Designing a minibinder against a Blautia WXG100 protein

The surface to be covered is a long, mostly helical face with nonpolar side chains interspersed with charged ones. It belongs to a WXG100 family type VII secretion target from Blautia, and the sequence may be just one domain. All structures and binding effects here are computed predictions, not measurements.

Target: MAENEVEVNLNALCEDIEKLQAAVQQMDDKVKNVFDAVGELGRMWEGPEKEGFLRQIESDYQSCQEMCEILRDLIGGLTYAEGEYRKCEQRIDDLVEAVRI

Starting binder: MPPPPFRKDDPDSNEEAMRYFKDVLRDLLREMEEARDILRRLRESARRIRPDADGDEDGEREFEELARRFRRKFARLLSLL

The binder has 81 residues, mostly in two helices, and starts without a reliably modelled pose. Substitutions are always on the binder, and each design is built on the baseline, meaning the best design so far.

1. Between the baseline and K8D+V24R+I49L, the better predicted binder is the baseline. The substitutions reverse a loop charge, add a charge to helix 1 and reshape a nonpolar side chain there. Neither design docks convincingly, so contacts offer no explanation.

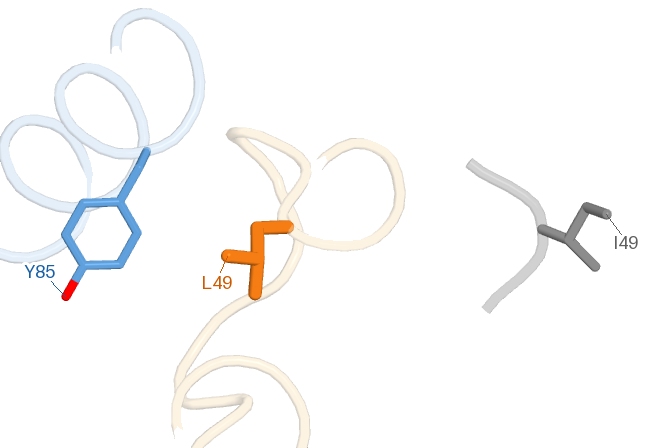
I49L near target Tyr85, binders overlaid, with the old side chain gray, the new one orange and target residues blue. Each close-up shows one of several predicted models, with close polar atoms joined by dashes; some don't hold up in repeat predictions, and the text doesn't count them.

2. By the model's reckoning, F21L+A35L+F63L binds more weakly than the baseline. Each helix loses an aromatic ring while position 35 gains bulk, and no dependable pose emerges.

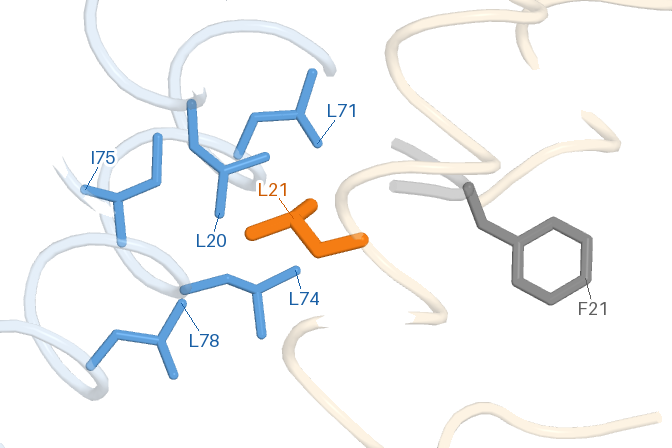
F21L, binders overlaid, with target Leu20, Leu71, Leu74, Ile75 and Leu78.

3. For R7Y+D27Q+I49W, predicted affinity is lower than the baseline's. A loop arginine and a helix 1 aspartate become neutral, and position 49 takes a bulky indole. The placement stays uncertain.

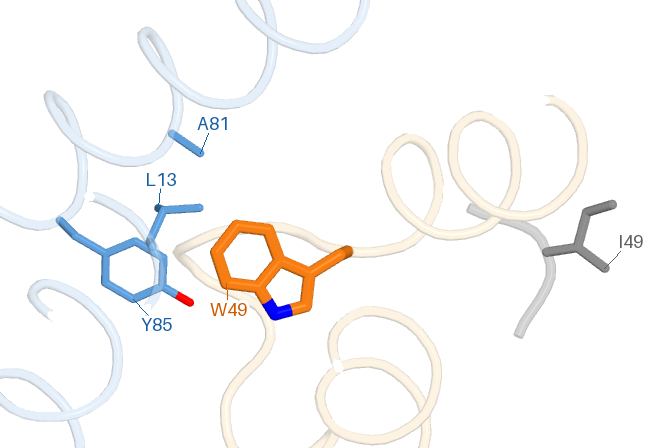
I49W, binders overlaid, with target Leu13, Ala81 and Tyr85.

4. D27W+M32S+L81F takes predicted binding down from the baseline. Helix 1 gains a large ring and a small polar residue, and the C-terminus turns aromatic, with no trustworthy interface to interpret.

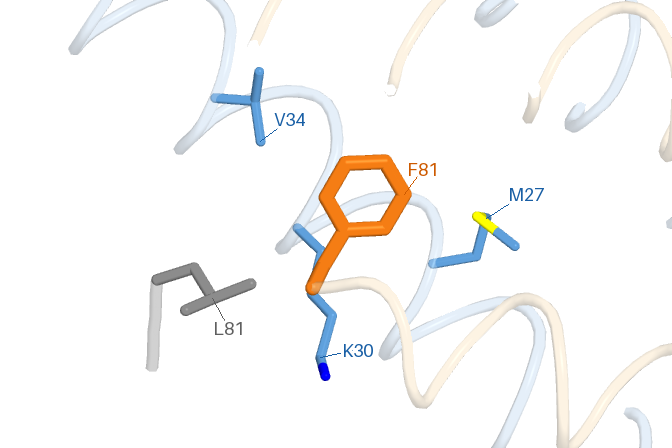
L81F, binders overlaid, with target Met27, Lys30 and Val34.

5. Given V24F+M32L+K73L or the baseline, the model prefers the baseline. Both helices gain nonpolar surface, but that helps only when it meets a matching patch, and the docking remains unresolved.

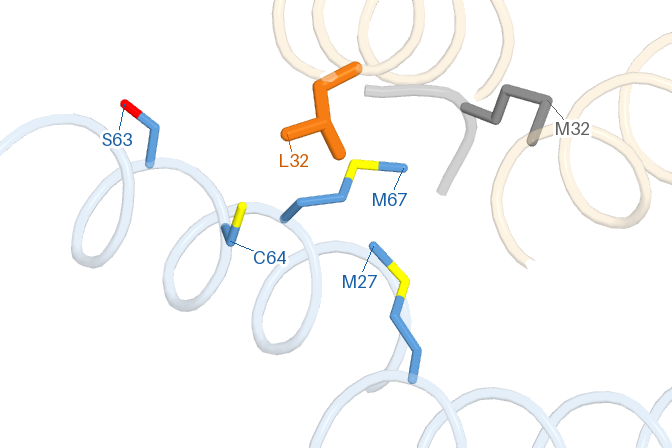
M32L, binders overlaid, with target Met27, Ser63, Cys64 and Met67.

6. R7A+L28G+E60R is computed to be a weaker binder than the baseline. It removes a loop charge, reverses one in helix 2 and puts glycine in helix 1. Glycine tends to loosen helices, but without a firm pose the cause is open.

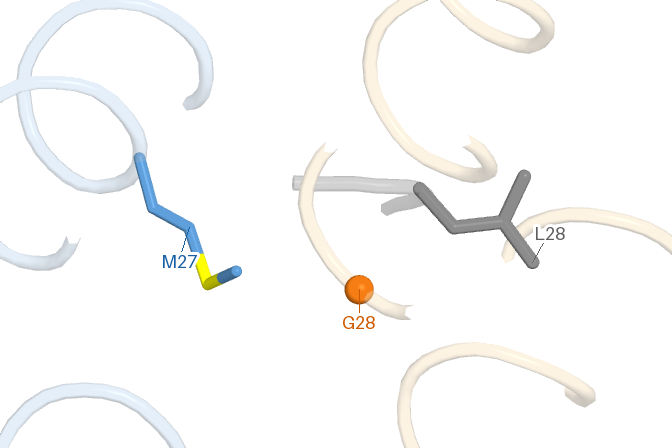
L28G, binders overlaid, with target Met27.

7. With R7K+V24R, expected affinity falls below the baseline's. The loop keeps its positive charge while helix 1 trades a small nonpolar residue for a long basic one. Again there are no reliable contacts.

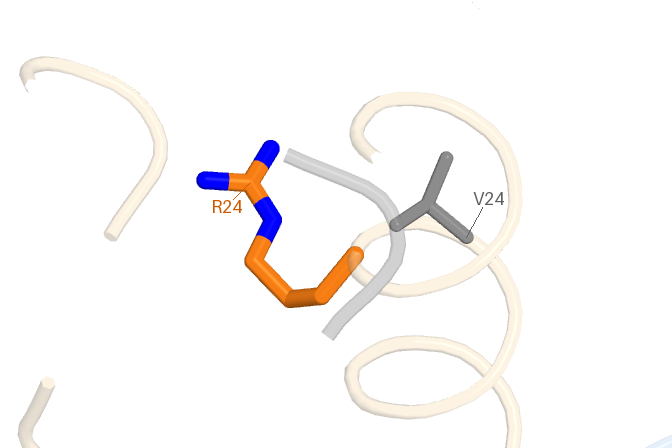
V24R, binders overlaid, with no target residue near enough to draw.

8. L28I+A67V lowers modelled binding relative to the baseline. Each helix gains a beta-branched residue, which helices generally like less than leucine or alanine, though the unsettled pose cannot confirm that explanation.

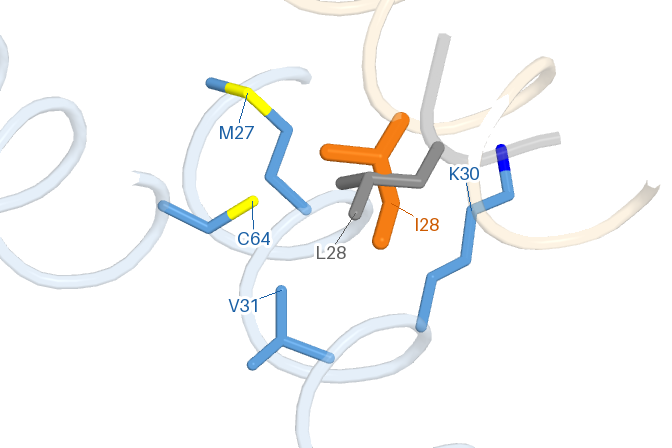
L28I with target Met27, Lys30, Val31 and Cys64.

9. Of R7K+D27Y+L28R and the baseline, the baseline is predicted to bind better. Alongside a mild loop change, neighboring acidic and nonpolar residues in helix 1 become aromatic and basic. No clear binding mode appears.

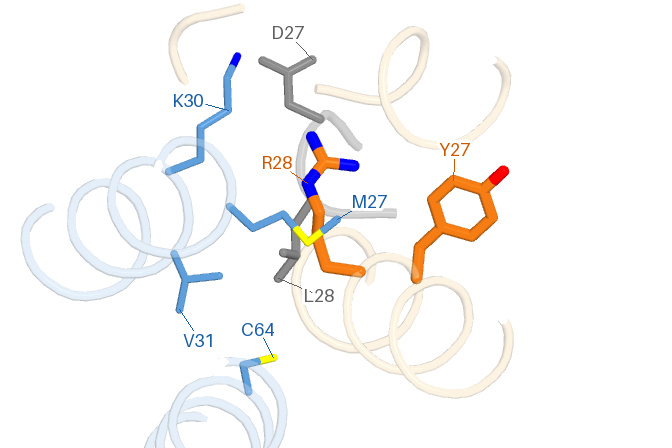
L28R and D27Y with target Met27, Lys30, Val31 and Cys64.

10. The model makes V24F+I49A+G59L a weaker binder than the baseline. Bulk moves from one end of helix 1 toward the other, and a helix 2 glycine gains a side chain. The pose is too doubtful to say why it loses.

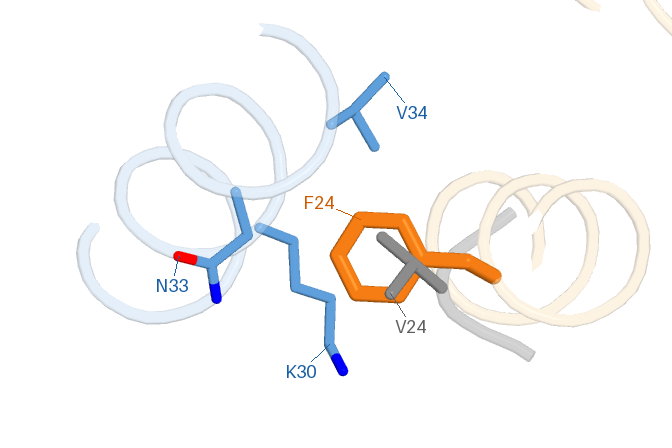
V24F with target Lys30, Asn33 and Val34.

11. For M32Y+A35Y+L39F, computed affinity is below the baseline's. Aromatic rings on successive turns of helix 1 still yield no credible docking, and the starting sequence remains the baseline.

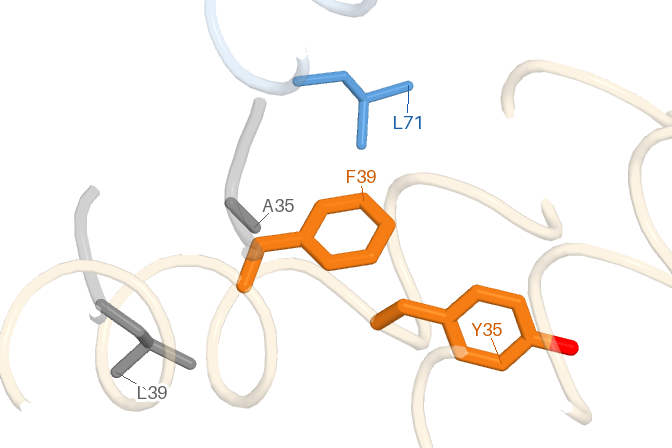
L39F and A35Y, binders overlaid, with target Leu71.

12. S45E+R50A+G59I sends predicted binding far above the baseline. There is now a defined pose. Binder Glu45 lies against target Ala12, Leu13 and Asp16, despite sharing Asp16's charge. Ala50, in the connecting loop, touches target Tyr85, and Ile59 in helix 2 rests on target Ile70 and Leu74. Giving a glycine position a nonpolar side chain beside that patch plausibly helps, but G59L was in losing design 10, and no substitution is isolated here. All three carry forward.

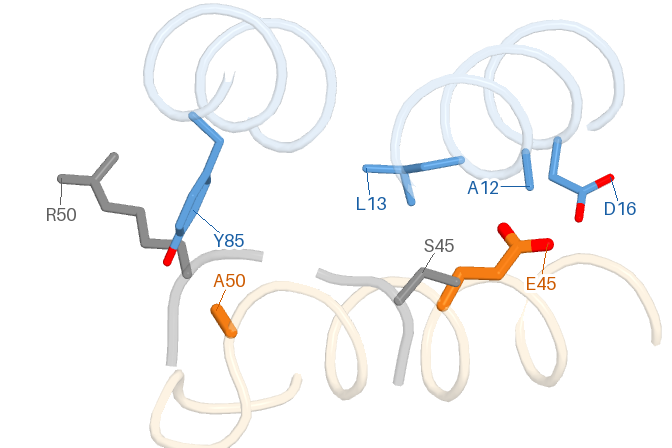
S45E and R50A with target Ala12, Leu13, Asp16 and Tyr85.

13. Between F21I+L39F+R76K and the baseline, neither is the clearly better predicted binder. The smaller Ile21 keeps target Ala37 and Val38 but loses Leu41. Position 39 moves from target Leu20 and Leu71 to Leu78, and Lys76 lacks the arginine's salt bridge to target Glu49. As the pose shifts, binder Phe6 loses contacts, while binder Leu28 and Leu42 pick up target Met27 and Leu13. Gains and losses may cancel, and the baseline stays.

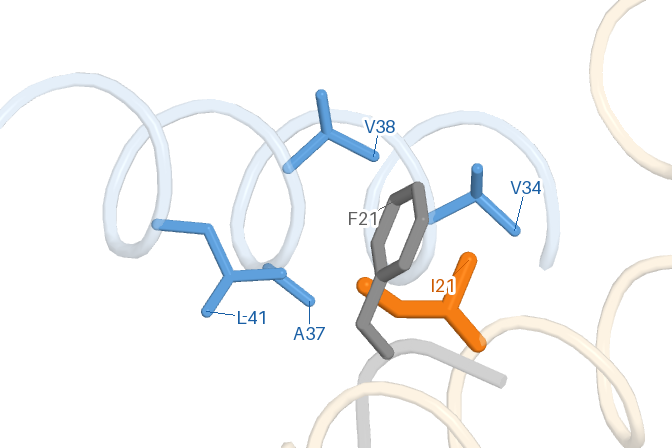
F21I with target Val34, Ala37, Val38 and Leu41.

14. By the model's estimate, P5H+E45V binds far more weakly than the baseline. Binder Pro5 only grazed target Glu40, and His5 makes no lasting contact. Val45 removes the like-charge pairing with target Asp16, but also loses the packing on Ala12, Leu13 and Asp16, and the binder adopts a different pose. Glutamate's reach may be worth its charge penalty, although losing the proline could matter too.

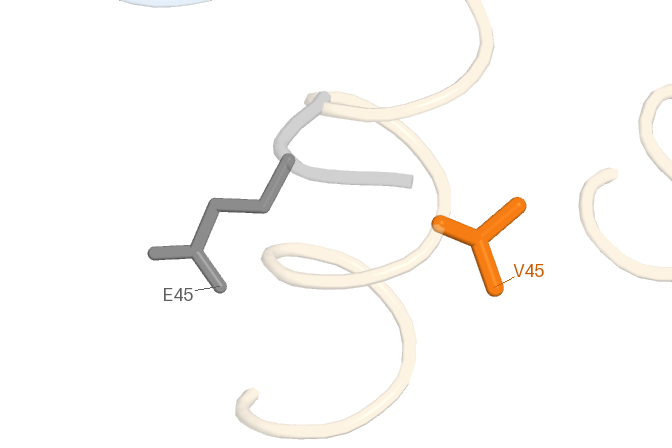
E45V, binders overlaid, with no target residue near enough to draw.

15. With V24R+A35I, predicted affinity is higher than the baseline's. In helix 1, Ala35 only brushed target Leu20, Ala23 and Met27, whereas Ile35 packs against Ala23, Met27 and Leu71, probably filling spare nonpolar space. Arg24 keeps the valine's partners, target Asn33 and Val34. Binder Glu31 gains a salt bridge to target Lys30 and binder Phe74 meets target Phe35, while the binder's C-terminal leucines leave target Trp45. Leucine and tyrosine at 35, and V24R itself, appeared in earlier losers, so context seems to matter. Both substitutions join the baseline.

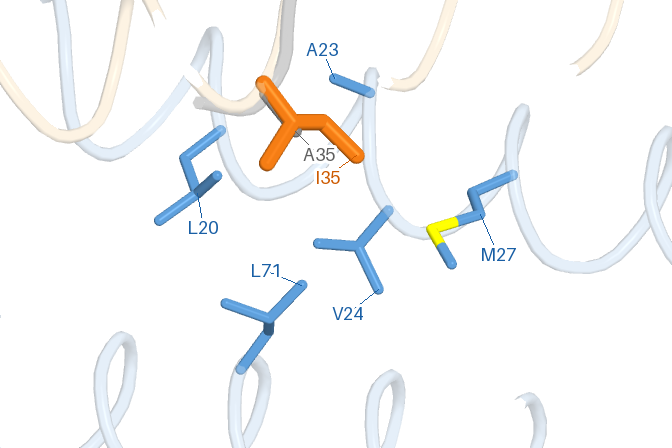
A35I with target Leu20, Ala23, Val24, Met27 and Leu71.

16. Y20F+F21Y+F70A drops modelled binding far below the baseline. Phe20 loses the tyrosine's contact with target Ala37. Tyr21 keeps target Ala37, Val38 and Leu41, but brings a hydroxyl to a nonpolar patch. In helix 2, Ala70 touches target Met67 where the ring had reached Phe35 and Cys64. The pose shifts, and binder Leu28, Arg41 and Lys73 also lose contacts. A gap left by the ring is a plausible cause, though not an isolated one.

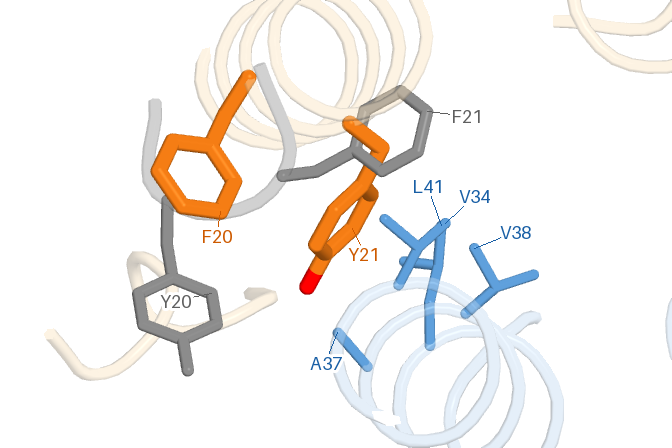
F21Y and Y20F with target Val34, Ala37, Val38 and Leu41.

17. Of D27Y+A50G+F63L and the baseline, the baseline is by far the better predicted binder. The variant no longer docks reliably. Previously, binder Asp27 sat against target Lys30, Ala50 against Tyr85, and Phe63 against Met27, Met67 and Leu71. Removing an acid beside a lysine, loosening the loop and shrinking a well-packed side chain could each contribute.

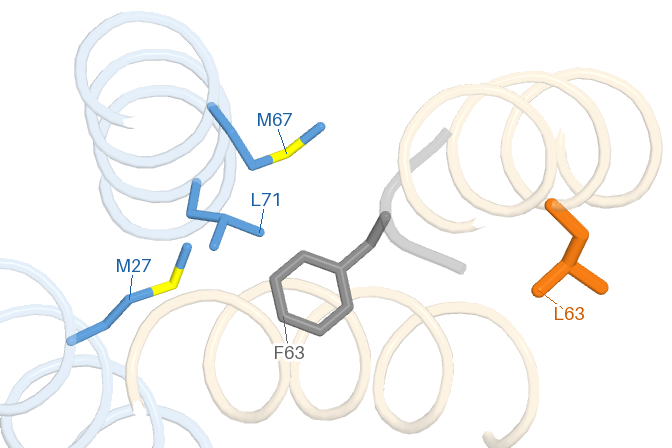
F63L overlaid on the baseline's pose, with target Met27, Met67 and Leu71.

18. The model rates I49L+E62N+K73Q a far stronger binder than the baseline. Leu49 keeps the isoleucine's partners, target Asn9, Leu10, Leu13 and Tyr85. In helix 2, Glu62 hardly reached target Met67 and Ile70, while Asn62 packs on Ile70 and Leu74, perhaps because a neutral group is easier to bury. Gln73 replaces the salt bridge to target Asp60 with a hydrogen bond and adds packing on Cys64 and Met67. The pose shifts, moving binder Ile59 from target Leu74 to Gly77 and Leu78 and adding target Val34 to binder Phe21's partners. The credit is shared, and all three are kept.

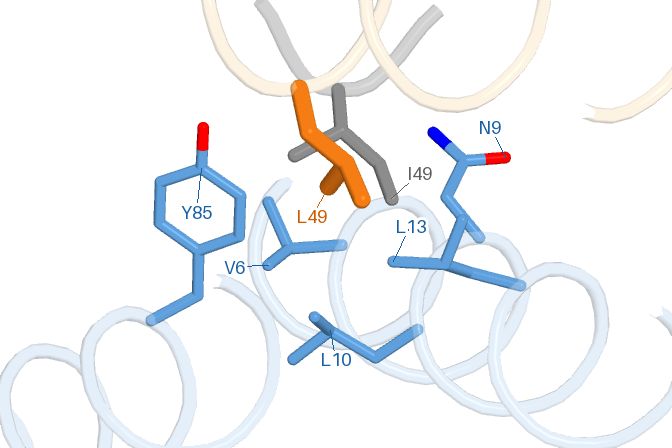
I49L with target Val6, Asn9, Leu10, Leu13 and Tyr85.

Design 18 is the overall best, with a confidently modelled interface and predicted binding far above the start. It carries V24R+A35I+S45E+I49L+R50A+G59I+E62N+K73Q.

Final binder: MPPPPFRKDDPDSNEEAMRYFKDRLRDLLREMEEIRDILRRLREEARRLAPDADGDEDIERNFEELARRFRRQFARLLSLL

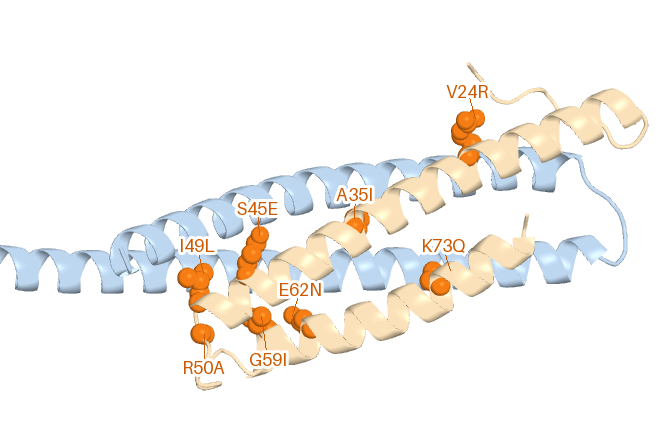
The final complex, target pale blue and binder pale orange, with side chains that differ from the start as orange spheres.

So what does this target want? The predictions favor continuous nonpolar packing from both binder helices. On helix 1, Phe21 covers target Val34, Ala37, Val38, Leu41 and Phe53. Medium aliphatic residues at binder positions 28, 35, 39, 42 and 49 follow the target surface from Val31 through Met27 and Leu20 to Leu13. On helix 2, Ile59, Phe63, Leu66 and Phe70 cover the target strip formed by Met67, Ile70, Leu71, Leu74 and Leu78.

Around that core, the model favors a long side chain at binder position 45 and neutral amides at 62 and 73. Complementary charges line the edges, with binder Glu31, Arg41, Arg69 and Arg76 pairing with target Lys30, Asp16, Glu66 and Asp60, respectively.

The predictions argue against shortening Glu45 to valine, shrinking Phe63 or Phe70, or adding aromatic bulk indiscriminately. Every substitution was tested alongside others, so treat these as leanings of the model and not as single-residue rules.